# Antibody Fv variants against UPF0122 protein BRLA_c033370

The target is the Brevibacillus UPF0122 protein BRLA_c033370: MLEKTNQVNLLFDFYASLLKGKQREYLELYYLDDLSLSEIAEMHEVSRQAVYDHIKRAEKQLYEYDEKLKLTAKYEQRQEVVRMMINLVEATGGDDTREELLILLRQLSEMD

The starting Fv, with heavy (HC) and light (LC) chains each numbered sequentially: VH: QVQLQESGPGLVKPSQTLSLTCSFSGFPFDDYRIRIGWIRQPSGKGLEWLAYISFQDFKYYNPSLKSRLTISKDTSKNQVSLKITSVTAADTAVYFCARASSGGFDYWGQGTLVTVSS VL: DIQMTQSTSSLSASVGDRVTITCRASQRIDFNLAWYQQKPGKAVKLLIYYALILESGVPSRFSGSGSGTDYTLTISSLQQEDFATYFCQQNYDDTHTFGQGTKLEIK

Here is the predicted structure of the unmutated complex.
Amino acid sequence: MLEKTNQVNLLFDFYASLLKGKQREYLELYYLDDLSLSEIAEMHEVSRQAVYDHIKRAEKQLYEYDEKLKLTAKYEQRQEVVRMMINLVEATGGDDTREELLILLRQLSEMD
Amino acid sequence: QVQLQESGPGLVKPSQTLSLTCSFSGFPFDDYRIRIGWIRQPSGKGLEWLAYISFQDFKYYNPSLKSRLTISKDTSKNQVSLKITSVTAADTAVYFCARASSGGFDYWGQGTLVTVSS
Amino acid sequence: DIQMTQSTSSLSASVGDRVTITCRASQRIDFNLAWYQQKPGKAVKLLIYYALILESGVPSRFSGSGSGTDYTLTISSLQQEDFATYFCQQNYDDTHTFGQGTKLEIK
């Protein structure tokens, strides 16, 4: 449950702008705003099942985007390489160049 | 512990359909980036990827073999199956089931030998 | 298809040697390369992914390097258990082609 929410939030961070109106709204209400299916259904005057079906279709759309674009995997691989570089820099002797490199590496890690 | 185990017929006659089943355990098949699939190795030769299938049922096939391959899954049984139609002696190999992640095929079965012989 | 070439099919070395195994792609693959170890009677083992990153549980004597089309696997001090066949594989596209393998044998 918690792992799935983190997966969807990551996908949403990369791909939300590609989702159409209600798909984006329902995912946002459910995963980001933590509303129940019943609360969303009442808000939009539709059945709980209709909300669930929209959310499932939206999740599938996010999975399809990431299957083709692979942004989540590329992000994780980049973060691992940055971590390796930080560790190497921290293991070497320190000076202004070392500190400057660490600042740049931490900035690169945080850009996404 | 992650485990994958291949099951196959051992011997298949030319022109028949080869059917393979992979039973897996030790991990949930609910991560959208995990795929389970098949790699084969003819005796004394290199490895050839055949197909894999994702949790979302996205199916990927080696383009040179795509017309002969069908991959499917049965989530309730933790199984992935492969069919290869119209087999010839060139399909004689050890067939491995393997799990793929974003980094490569991180867990493999022991393999099952399939011989195509009249 | 992206072809992966391991030009050396067999390599002899002694325990304690530094060994390098090379792999060349027919086009740039931008670090999308994995290295595998295969021993008779054992499951194939992933060693390195994304050309550089050690898989969990793999000894630190293994390392990967390279860029563009040319990649290497290095074993810094060869151990008895490292005699095996080593395969590279590209993950740049969905064809997942493997190199032909390099067999590392005891000298």

All structures and binding outcomes described here are predicted rather than measured.

## 1. HC position 33

The first candidate changes R to H at position 33 of HC, where arginine forms a salt bridge with target E76. The complex is likely looser than with the starting design, which remains the reference. No reliable pose emerges, but a shorter, mostly uncharged histidine would probably struggle to keep that bridge.

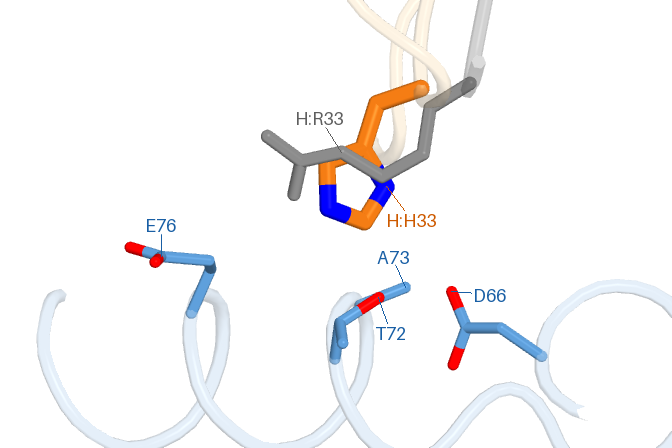
HC R to H at position 33 near target T72 and E76, with the old side chain gray, the new one orange and target residues blue. Here and below, any dashes link polar atoms that lie close in one sampled model; the discussion ignores those that don't recur across predictions.

## 2. HC positions 33 and 60

Two HC changes, R to Y at position 33 and Y to R at position 60, replace the partners of target E76 and E67, respectively. This variant is predicted to bind worse than the reference. Its placement is uncertain, so contacts cannot apportion the loss.

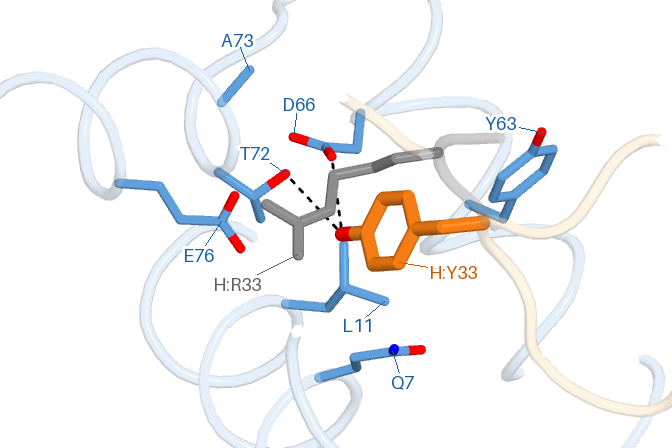
HC R to Y at position 33, with target Q7, T72 and E76.

## 3. HC positions 31 and 56

HC takes D to S at position 31 and Q to F at position 56. The aspartate grazes target Q7, and the glutamine rests against target Y63. The predicted verdict is a loss. Without a dependable pose, the cause stays open.

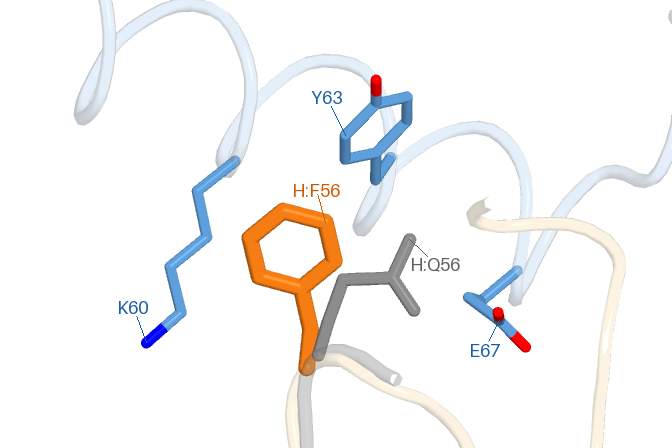
HC Q to F at position 56, with target K60, Y63 and E67.

## 4. HC position 32 and LC position 50

Y to K at HC position 32 accompanies Y to T at LC position 50. HC Y32 lies against target Q7, L11, Y63, D66 and T72, while LC Y50 covers target Q77 and V81. The pair reads as a loss for predicted binding. No convincing pose results, although removing both rings plausibly sacrifices packing.

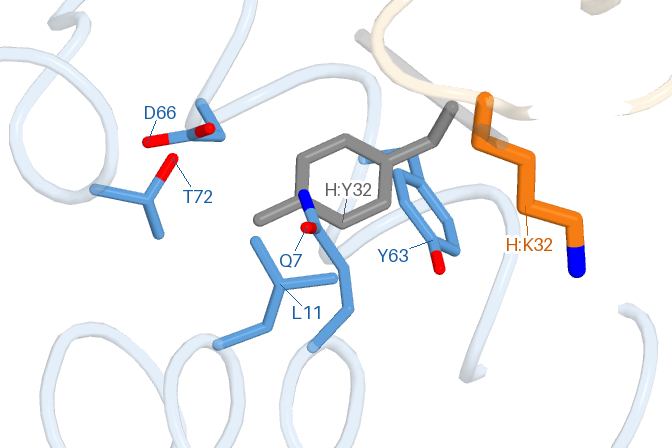
HC Y to K at position 32, with target L11, Y63 and T72.

## 5. HC position 31

D to N at position 31 neutralizes an HC residue that only brushes target Q7. Swapped into the reference, the change impairs computed binding. The geometry is unresolved, but the similar size of the two residues suggests that the charge matters.

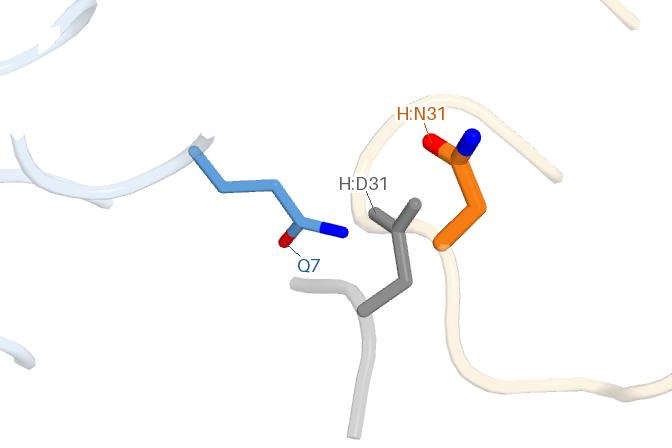
HC D to N at position 31, with target Q7.

## 6. HC position 59 and LC position 31

K to I at HC position 59 and F to L at LC position 31 replace residues with no persistent target contact. With both, the binder is expected to bind more avidly, and this candidate becomes the reference. Neither new residue engages the target steadily, but HC I34 now meets target M1. The benefit may be indirect and cannot be assigned to either change.

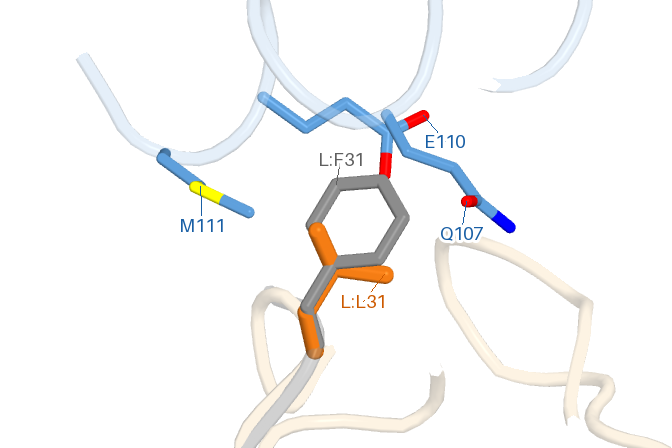
LC F to L at position 31, with the old binder laid onto the new pose and target Q107, E110 and M111 shown.

## 7. HC position 60

Y to Q at position 60 replaces an HC side chain that hydrogen-bonds to target E67. The complex is predicted to be about as tight as with the reference, which is retained. Glutamine makes no lasting contact, and HC I34 leaves target M1, suggesting that neither interaction is essential.

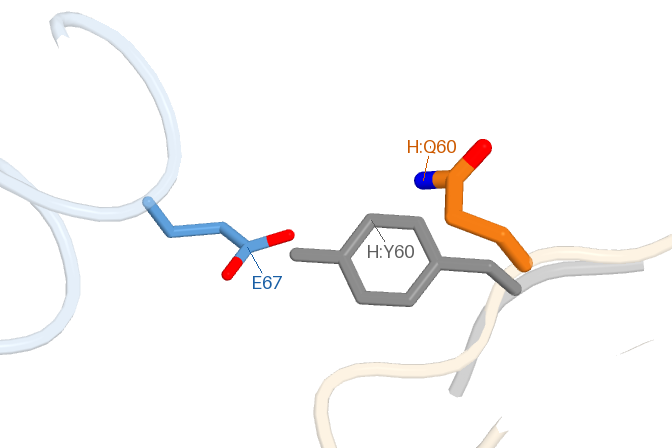
HC Y to Q at position 60, with target E67.

## 8. HC position 32

Y to F at position 32 removes an HC hydroxyl bonded to target T72, from a ring lying against target Q7, L11, Y63 and D66. This variant is predicted to bind better and becomes the reference. Phenylalanine contacts target Q7, L10, L11, Y63 and T72, and HC D30 and F32 gain backbone hydrogen bonds to target Q7. The less polar ring probably settles more readily against the leucines.

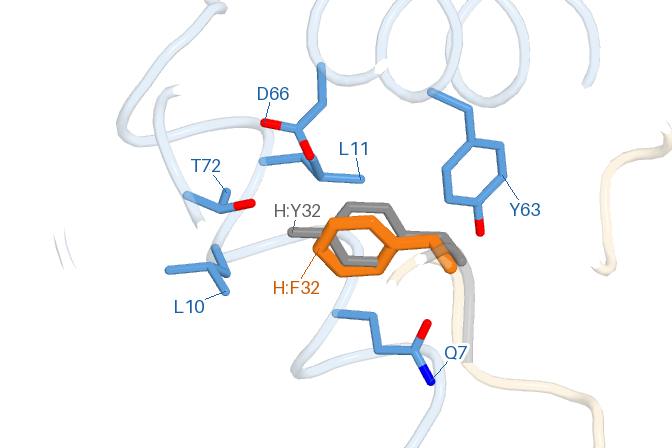
HC Y to F at position 32, with target Q7, L10, L11, Y63 and T72.

## 9. HC position 102

S to N at position 102 alters an HC residue that touches target A73 and makes a backbone hydrogen bond to target Q77. The computed verdict is neutral, so serine stays. Asparagine remains against target A73 but bonds to target E76 instead, apparently an even exchange.

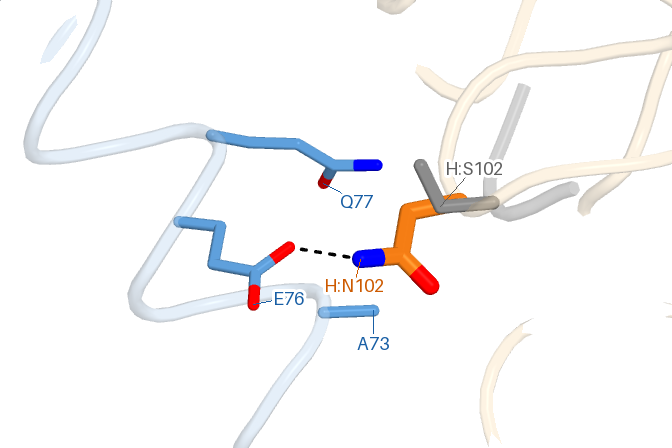
HC S to N at position 102, with target A73, E76 and Q77.

## 10. HC position 101 and LC position 96

S to T at HC position 101 and H to P at LC position 96 alter both CDR3 loops at sites lacking steady target contact. The pair amounts to a predicted gain and is carried forward. Both sites remain out of steady contact. Elsewhere, LC D30 gains a backbone hydrogen bond to target Q77, and LC Y50 and L52 reach target E80 and M84, respectively, while LC I53 leaves target V81. Either change, or both, may adjust how LC sits.

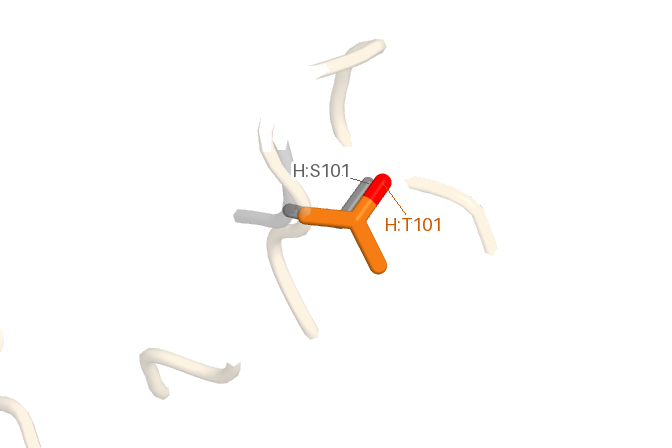
HC S to T at position 101, with no target residue close enough to draw.

## 11. HC positions 31 and 32

HC takes D to W at position 31 and F to N at position 32. The aspartate now touches target M1 and Q7 and bonds to the target L2 backbone, while the phenylalanine occupies the patch around target L10 and L11. Introduced into the reference, these changes severely impair predicted binding. Tryptophan only skims target Q7, and asparagine loses target L10, L11 and T72. Lost nonpolar packing and lost hydrogen bonds may both contribute.

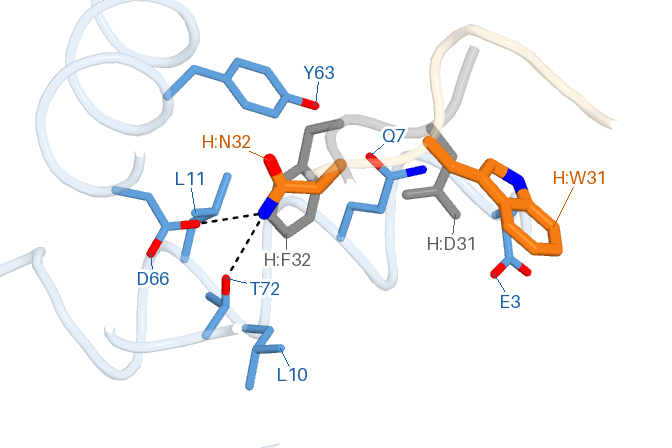
HC D to W at position 31 and F to N at position 32, with target Q7, L10, L11 and Y63.

## 12. HC position 33 and LC position 50

R to F at HC position 33 joins Y to S at LC position 50. In this reference, the arginine rests on target L2 and the tyrosine on target Q77 and E80. With both changes, the binder is expected to bind far less avidly. HC F33 meets target Q7, L11 and T72, HC F32 picks up target K4 and V8, and LC S50 retains only target Q77. The new ring may compete with its neighbor, though the smaller LC residue could also be responsible.

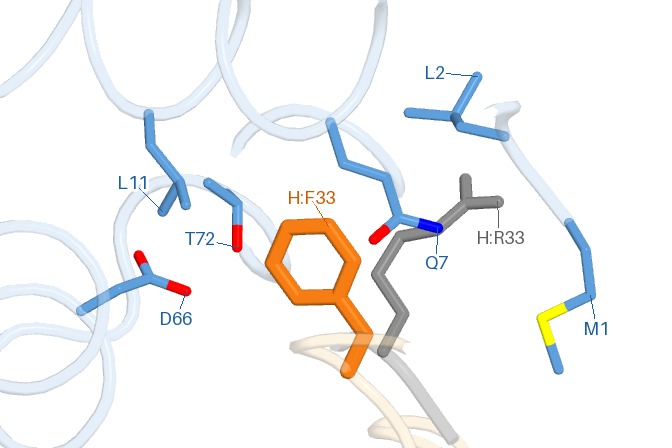
HC R to F at position 33, with target L2, Q7, L11 and T72.

## 13. HC position 31 and LC position 50

D to Y at HC position 31 replaces a partner of target M1, L2 and Q7, and Y to R at LC position 50 replaces one of target Q77 and E80. The modelled complex is far looser than with the reference. HC Y31 touches target L2 and Q7 without the backbone hydrogen bond, and LC R50 keeps target Q77 but forms no salt bridge with target E80. Either side chain may fit poorly.

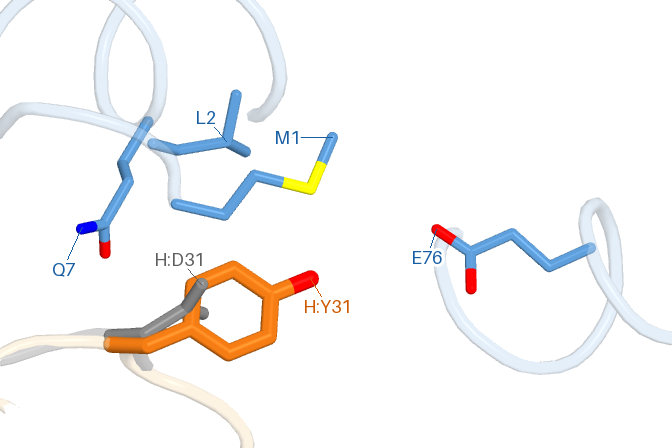
HC D to Y at position 31, with target M1, L2 and Q7.

## 14. HC position 33 and LC position 53

R to T at HC position 33 comes with I to R at LC position 53. The former site contacts target L2, the latter target E80 and M84. This variant is predicted to bind far worse. LC R53 keeps both partners and adds a salt bridge to target E80, but HC T33 disengages and contacts with target Q7, A73 and Q77 lapse elsewhere. The added bridge apparently cannot compensate.

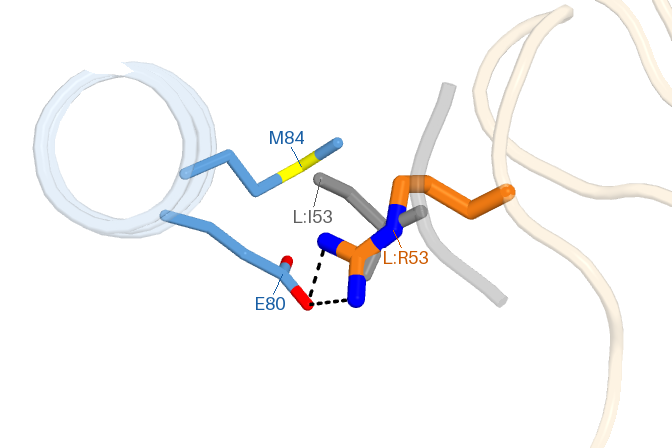
LC I to R at position 53, with target E80 and M84.

## 15. LC positions 30 and 50

LC takes D to S at position 30 and Y to N at position 50. The aspartate makes a backbone hydrogen bond to target Q77, and the tyrosine lies across target Q77 and E80. The predicted verdict is a loss. Serine scarcely reaches target Q77, while asparagine touches it and bonds to target E80. That bond may be too little to replace the ring and the lost backbone interaction.

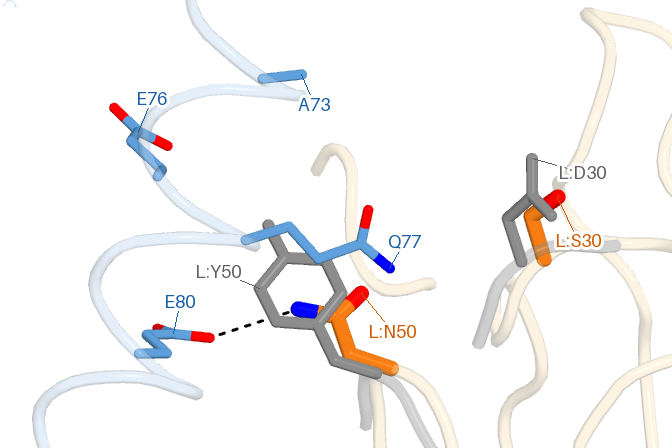
LC D to S at position 30 and Y to N at position 50, with target Q77 and E80.

## The resulting design and the target's preferences

Candidate 10 is the best overall, with far better predicted binding than the start and a moderately confident interface. Its HC carries Y to F at position 32, K to I at position 59 and S to T at position 101. Its LC carries F to L at position 31 and H to P at position 96.

Its sequence: VH: QVQLQESGPGLVKPSQTLSLTCSFSGFPFDDFRIRIGWIRQPSGKGLEWLAYISFQDFIYYNPSLKSRLTISKDTSKNQVSLKITSVTAADTAVYFCARATSGGFDYWGQGTLVTVSS VL: DIQMTQSTSSLSASVGDRVTITCRASQRIDLNLAWYQQKPGKAVKLLIYYALILESGVPSRFSGSGSGTDYTLTISSLQQEDFATYFCQQNYDDTPTFGQGTKLEIK

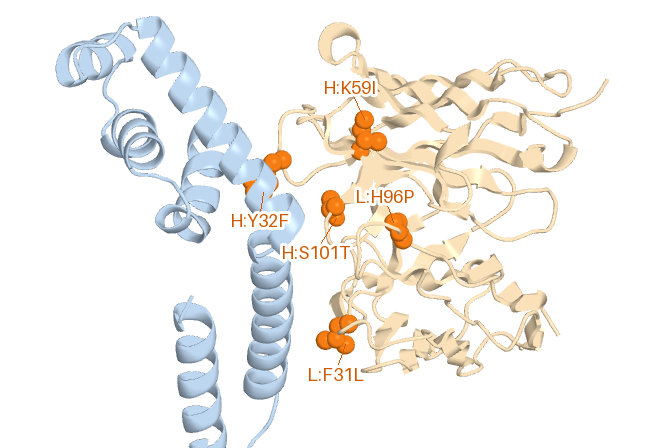
The whole final complex, with the target pale blue, the binder pale orange and side chains that differ from the start as orange spheres.

The predictions favor an interface anchored by CDR-H1, with a nonpolar aromatic ring at HC 32 against target L10, L11 and Y63, flanked by aspartate at HC 31 and arginine at HC 33. Single changes support each of these preferences. Along the target helix bearing Q77, E80 and M84, they favor tyrosine at LC 50, isoleucine at LC 53 and aspartate at LC 30, though only on paired evidence. The same caution applies to HC I59 and T101 and LC L31 and P96, whose benefit, pair by pair, seems indirect.

HC 60 tolerates glutamine and HC 102 asparagine. The predictions otherwise argue against polar residues at HC 32, added rings at HC 31 or 33, and giving up established packing for an isolated hydrogen bond or salt bridge.